# Shaping a minibinder to a Bifidobacterium kinase domain

A phenylalanine sits in a loop just ahead of a long helix in our target, a protein kinase domain-containing protein from Bifidobacterium. That helix and the neighbouring loops form the site for a 72-residue minibinder.

Target sequence: MSENEPTQMIEGRYRIVRNIAEGGMATVYEAVDERLGRTVAIKVMHTQLAQGPHRDQFVERFRREANSAAAIANPHIVQVYDTGEFNGLDFLVMEYVHGVNLRHEMNVQGTFSVRETLRVIAETLDGLTSAHRAGVVHRDIKPENILINDRGHVQITDFGLSKA

Starting binder: MKYYLKIVIDKDGKEYLAVLKPDENPPEGFEVKDPEDSYEITDEQYEVMKDYDKDQMLELLKIFGFDYVENN

Every structure and binding effect described here is computed, not measured. Each mutant is built on the best design so far, the incumbent, and compared with it. Edits are always in the binder; residues numbered above 100 are the target's.

## The second strand and second helix

The first mutant carries p.Leu17Tyr, replacing a strand leucine that rests against the target's Ile121. The predicted effect is that binding gets weaker. Tyr17 finds no steady partner, and binder residues 60, 63 and 64 lose some contacts, so the larger ring may disturb the fit.

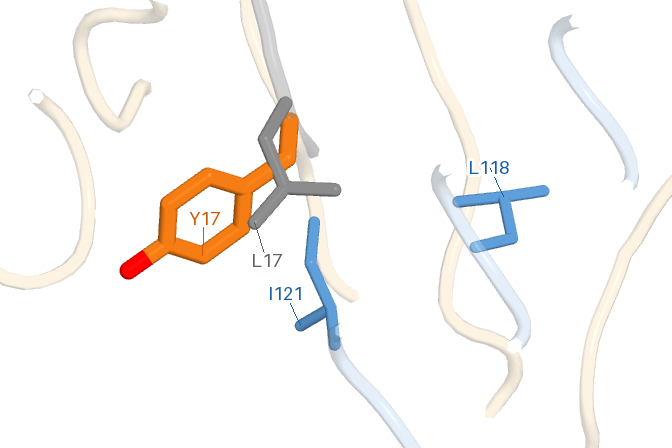
Close-up of p.Leu17Tyr with the target's Leu118 and Ile121, showing the old side chain in gray, the new one in orange and target residues in blue. Each close-up shows one of several predicted models, with close polar atoms joined by dashes; the description keeps to bonds found in a majority of the models.

Next, p.Glu59Pro changes a second-helix glutamate that only grazes Pro143. This variant is predicted to bind more strongly, and it becomes the incumbent. Pro59 merely brushes Ile141, while the binder's Gln56 reaches Leu128 and Val137 and its Tyr52 loses a hydrogen bond to the His138 backbone. Proline restricts the backbone, which may reposition this segment.

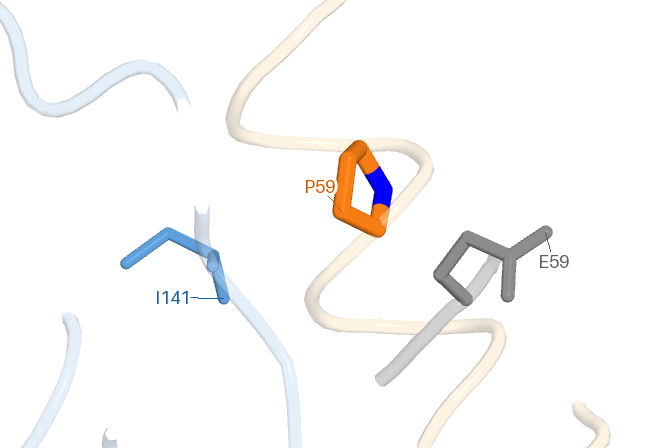
Close-up of p.Glu59Pro with the target's Ile141.

At the same position, p.Pro59Val replaces the proline and its light touch on Ile141. The thing to know about this edit is that it is predicted to weaken the interaction. Val59 skims Ile141 and Lys142, and the surrounding contacts revert to the starting pattern. This suggests that proline helps through backbone shape more than hydrophobicity.

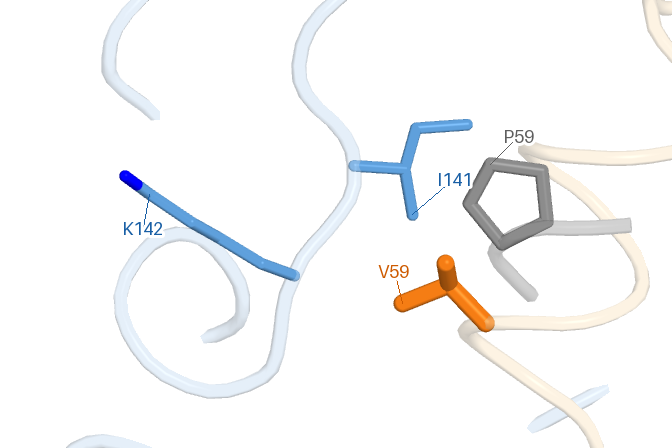
Close-up of p.Pro59Val with the target's Ile141 and Lys142.

## The edges of the interface

One mutant combines p.Glu44Tyr and p.Ile63Trp. Glu44 touches Thr129 and forms a salt bridge with Arg133; Ile63 meets Leu102, Met106, Lys142 and Pro143. The computed effect is that binding gets neither stronger nor weaker, so the incumbent stays. Tyr44 trades the salt bridge for packing and a hydrogen bond to His132, while Trp63 exchanges Lys142 for Arg103. Both sites seem to have room for a ring, though opposing effects could cancel.

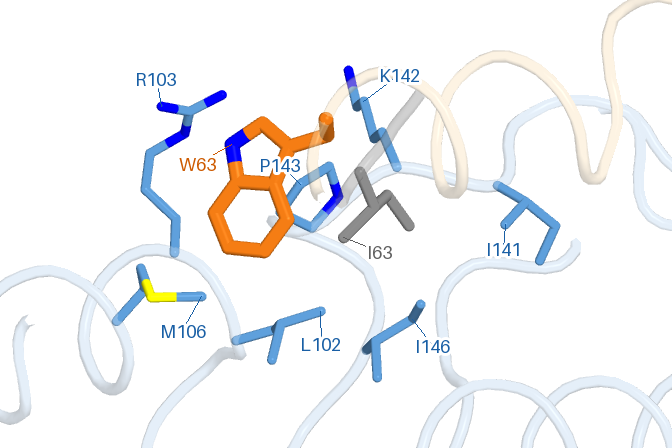
Close-up of p.Ile63Trp with target residues including Leu102, Arg103, Met106 and Pro143.

Another pairs p.Asp37Phe with p.Asp53Val, both in loops. Asp37 lies against Val114 and forms a salt bridge with Arg115, and Asp53 touches Val137. This variant is expected to bind about as strongly and is not kept. Phe37 lies against Arg115, and Val53 has no lasting contact. An aromatic face beside arginine may partly make up for the lost charge pair.

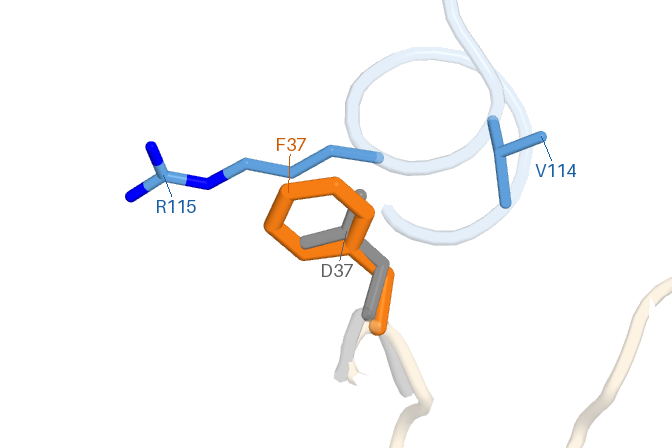
Close-up of p.Asp37Phe with the target's Val114 and Arg115.

## The hydrophobic centre

The edit p.Phe66Leu shrinks a loop residue that leans on Thr117 and Ile121. It is expected to strengthen the interaction, and the mutant takes over as incumbent. Leu66 hardly reaches either partner, but the binder's Ile7 now meets Thr117. Removing the ring may let neighbouring side chains settle more comfortably.

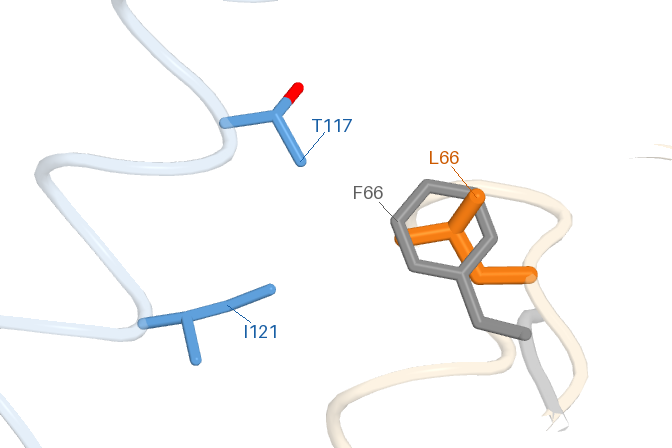
Close-up of p.Phe66Leu with the target's Thr117 and Ile121.

Nearby, p.Phe64Gln replaces a ring nestled among Leu102, Met106, Phe112, Thr117 and Val120. The predicted effect is weaker binding. Gln64 keeps Phe112 and Thr117 and hydrogen-bonds to the latter, but loses the rest. A polar amide appears to be a poor filling for this greasy pocket.

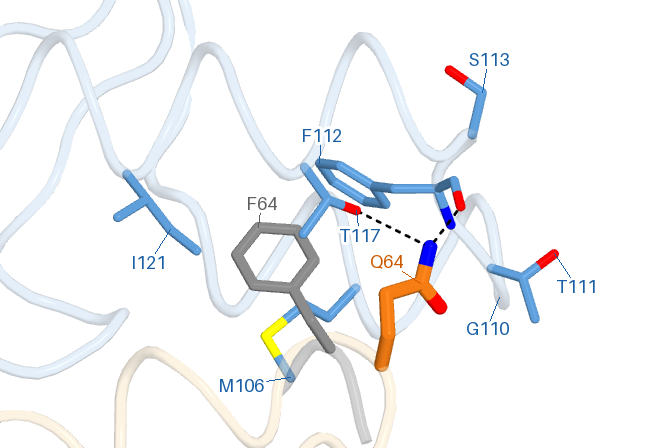
Close-up of p.Phe64Gln with target residues including Met106, Phe112 and Thr117.

The following mutant joins p.Leu5Tyr and p.Tyr39Leu. Leu5, on the first strand, touches Ala122, while the loop residue Tyr39 covers Leu118, Arg119 and Ala122. This variant is predicted to bind more strongly, and both edits carry forward. Tyr5 now spans Leu118 and Ala122, and Leu39 keeps only Leu118. The binder's Leu60 gains Ile121 and Leu125, and its Glu36 backbone hydrogen-bonds to Arg115. Relocating the ring may seat the binder better, but neither edit can be credited alone.

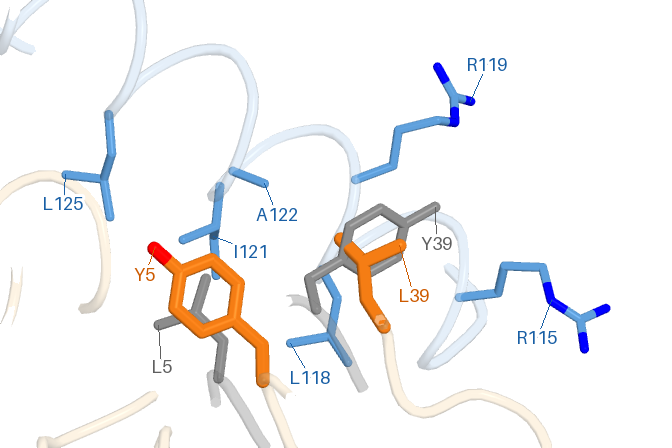
Close-up of p.Tyr39Leu and p.Leu5Tyr with target residues including Leu118, Arg119 and Ala122.

On this background, p.Leu17Tyr comes with p.Glu44Lys. Leu17 now just skims Leu118 and Ile121, and Glu44 pairs with Arg133. The two edits are predicted to weaken the interaction. Tyr17 does settle against both hydrophobic residues, but Lys44 has no steady partner. Lysine may be repelled by Arg133, although tyrosine was also unfavourable alone and could share the blame.

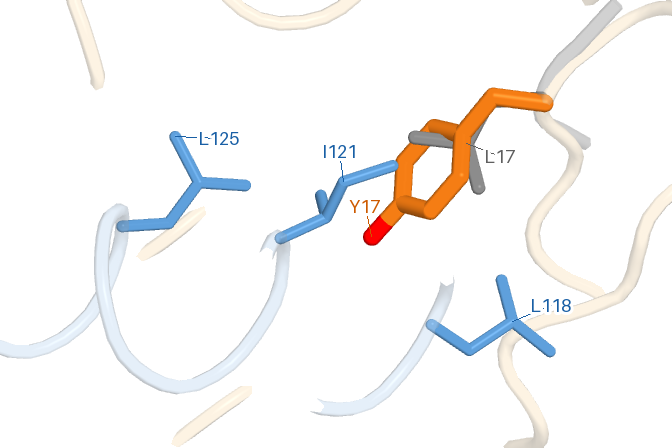
Close-up of p.Leu17Tyr with the target's Leu118, Ile121 and Leu125.

With p.Ile63Ser, a small polar residue replaces the isoleucine touching Met106, Lys142 and Pro143. The modelled effect is that binding gets weaker. Ser63 still reaches Met106 and Pro143, but presumably buries less nonpolar surface. Elsewhere, hydrogen bonds to Arg115 and Asp126 disappear.

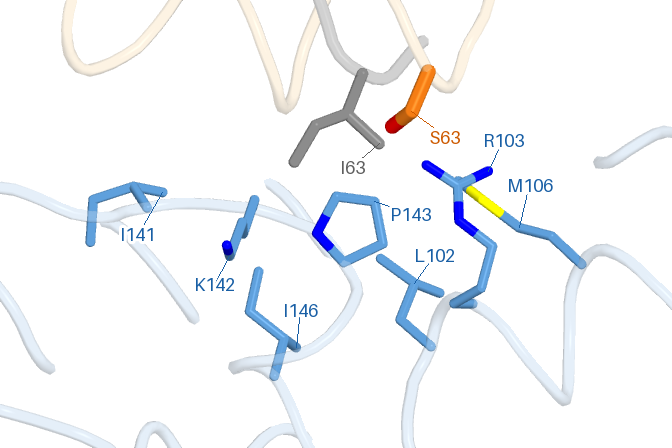
Close-up of p.Ile63Ser with target residues including Met106, Lys142 and Pro143.

## The two ends of the target's long helix

The edits p.Lys33Trp and p.Ser38Met alter one binder loop, where Lys33 rests on Val114 and Ser38 grazes Leu118. This variant is expected to bind less strongly. Met38 makes a backbone hydrogen bond to Arg115, but Trp33 scarcely touches Val114, and the binder's Asp34 lets go of it. The added bulk may ease the loop away from that valine.

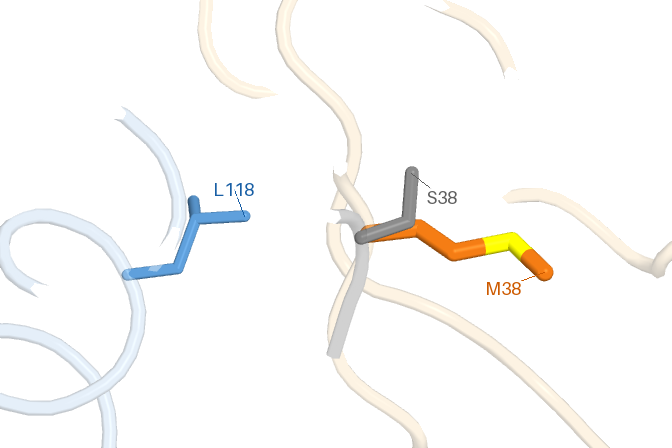
Close-up of p.Ser38Met with the target's Leu118.

At the opposite end, p.Gln56Tyr replaces a glutamine that contacts Val137. It is expected to leave the strength of the interaction about the same, and the incumbent stands. Tyr56 adds Leu128 and His132; the contacts do not explain why this brings no benefit.

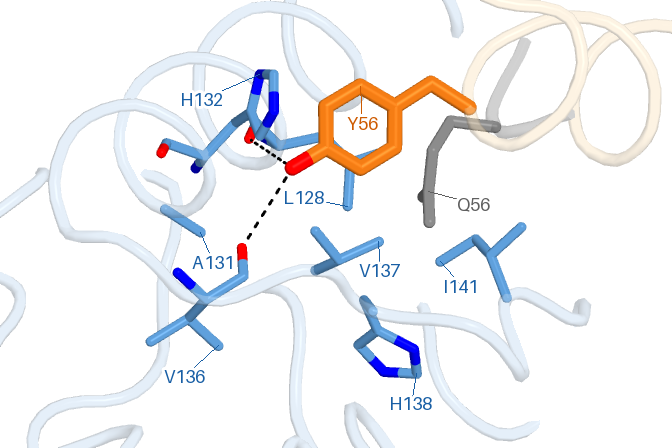
Close-up of p.Gln56Tyr with target residues including Leu128, His132 and Val137.

The edit p.Glu44Asp shortens the first-helix acid that pairs with Arg133. The computed effect is little change in binding, and Glu44 is retained. Asp44 makes the same salt bridge, presumably because the flexible arginine accommodates either length.

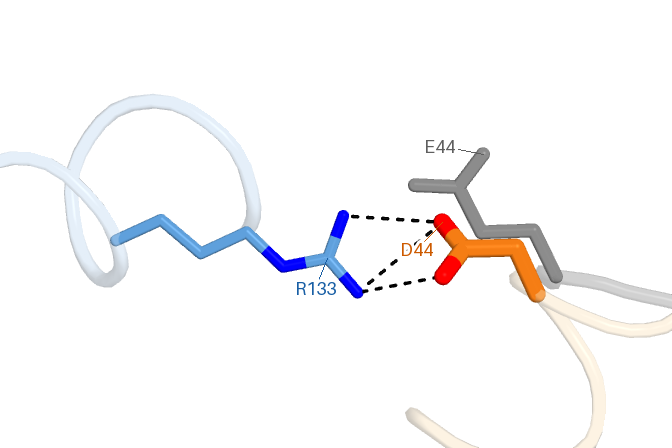
Close-up of p.Glu44Asp with the target's Arg133.

Next door, p.Gln45Leu replaces a glutamine hydrogen-bonded to Asp126. This variant is predicted to bind about as strongly and is set aside. Leu45 lies against Leu125 instead, apparently an even trade of a polar contact for a hydrophobic one.

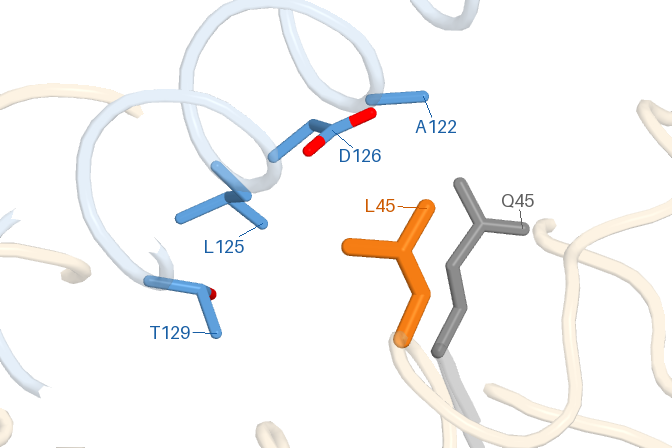
Close-up of p.Gln45Leu with the target's Ala122, Leu125, Asp126 and Thr129.

Back in the loop, p.Asp37Leu replaces the aspartate that touches Val114 and pairs with Arg115. The thing to know here is that the modelled interaction becomes far weaker. Leu37 touches both residues without a salt bridge, while the binder's Tyr5 slides toward Ile121 and Leu125 and its Ile7 loses Thr117. Lost charge may not be the whole story, since phenylalanine was tolerated in an earlier double mutant. Leucine offers arginine neither an acid nor an aromatic face.

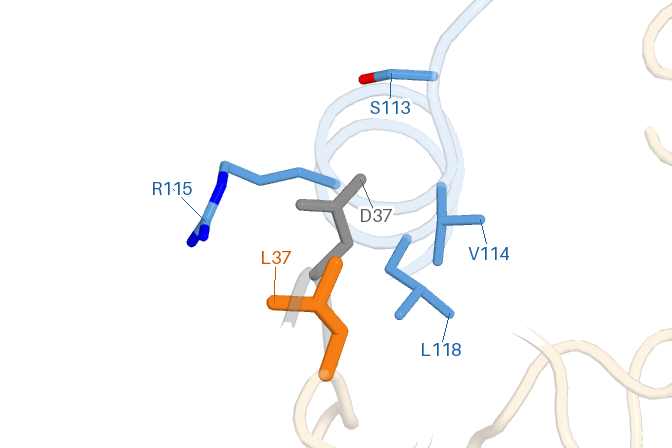
Close-up of p.Asp37Leu with the target's Ser113, Val114, Arg115 and Leu118.

## The first strand and the surrounding packing

A conservative pair, p.Tyr5Phe and p.Ile63Leu, changes the tyrosine on Leu118 and Ala122 and the isoleucine on Met106, Lys142 and Pro143. The expected effect is weaker binding. Phe5 spreads onto Ile121 and Leu125, and Leu63 swaps Lys142 for Leu102. Meanwhile the binder's Leu60 loses Leu125 and its Phe64 loses Ile121, so the new packing may displace better packing. The two edits' effects cannot be separated.

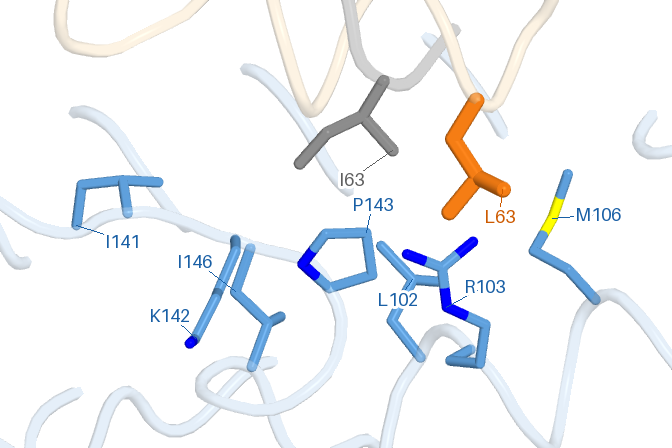
Close-up of p.Ile63Leu with target residues including Leu102, Met106, Lys142 and Pro143.

The mutant with p.Ile7Thr and p.Glu36Asp changes a strand isoleucine lying across Val114, Thr117 and Leu118, and a glutamate whose backbone hydrogen-bonds to Arg115. It is predicted to bind far less strongly. Thr7 only brushes Val114 and Leu118, and Asp36 has no steady contact. Lost hydrophobic packing is a plausible cause, though the missing hydrogen bond may also matter.

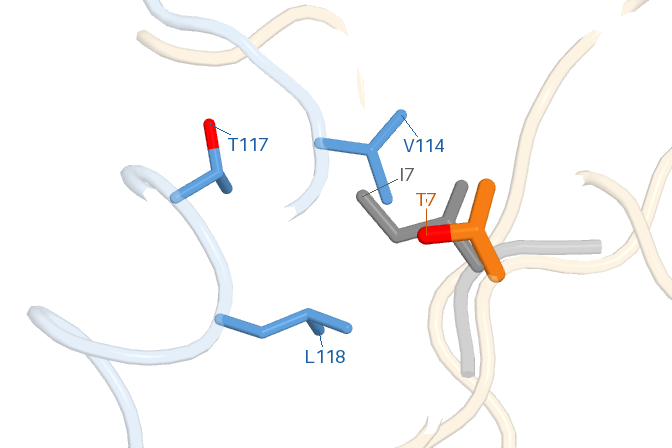
Close-up of p.Ile7Thr with the target's Val114, Thr117 and Leu118.

## The whole interface

The best design carries p.Leu5Tyr, p.Tyr39Leu, p.Glu59Pro and p.Phe66Leu. It is predicted to bind far better than the starting binder, with a confidently modelled interface.

Final binder: MKYYYKIVIDKDGKEYLAVLKPDENPPEGFEVKDPEDSLEITDEQYEVMKDYDKDQMLPLLKIFGLDYVENN

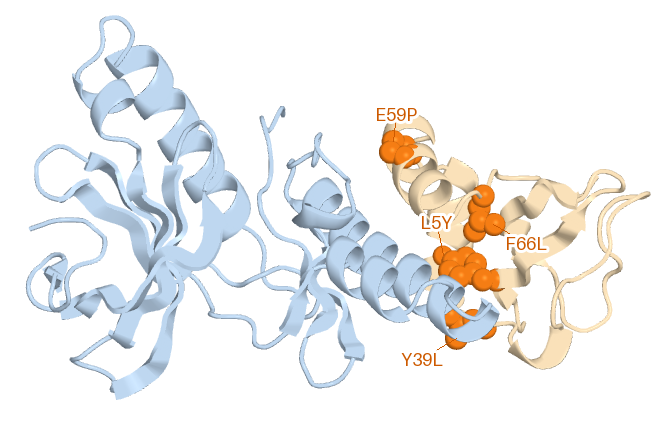
The final complex, with the target in pale blue, the binder in pale orange and side chains that differ from the start as orange spheres.

The predictions favour a binder that covers the nonpolar face of the target's long helix. Binder Phe64 fills the pocket by Phe112, Ile7 covers Val114, Thr117 and Leu118, and Leu60 lies over Ile121 and Leu125. Tyr5 and Leu39 work as a pair around Leu118, and position 63 suits a substantial hydrophobic residue such as isoleucine. Proline at 59 and leucine at 66 are preferred despite little direct contact.

Toward the edges, the models favour keeping Asp37 beside Arg115 and accept either acid at 44 beside Arg133, while positions 45 and 56 allow some variety. They argue against small or polar replacements at 63 and 64, tyrosine at 17, valine at 59 and especially leucine at 37. Threonine at 7, lysine at 44 and added bulk at 33 and 38 also look risky, though these appear only in double mutants.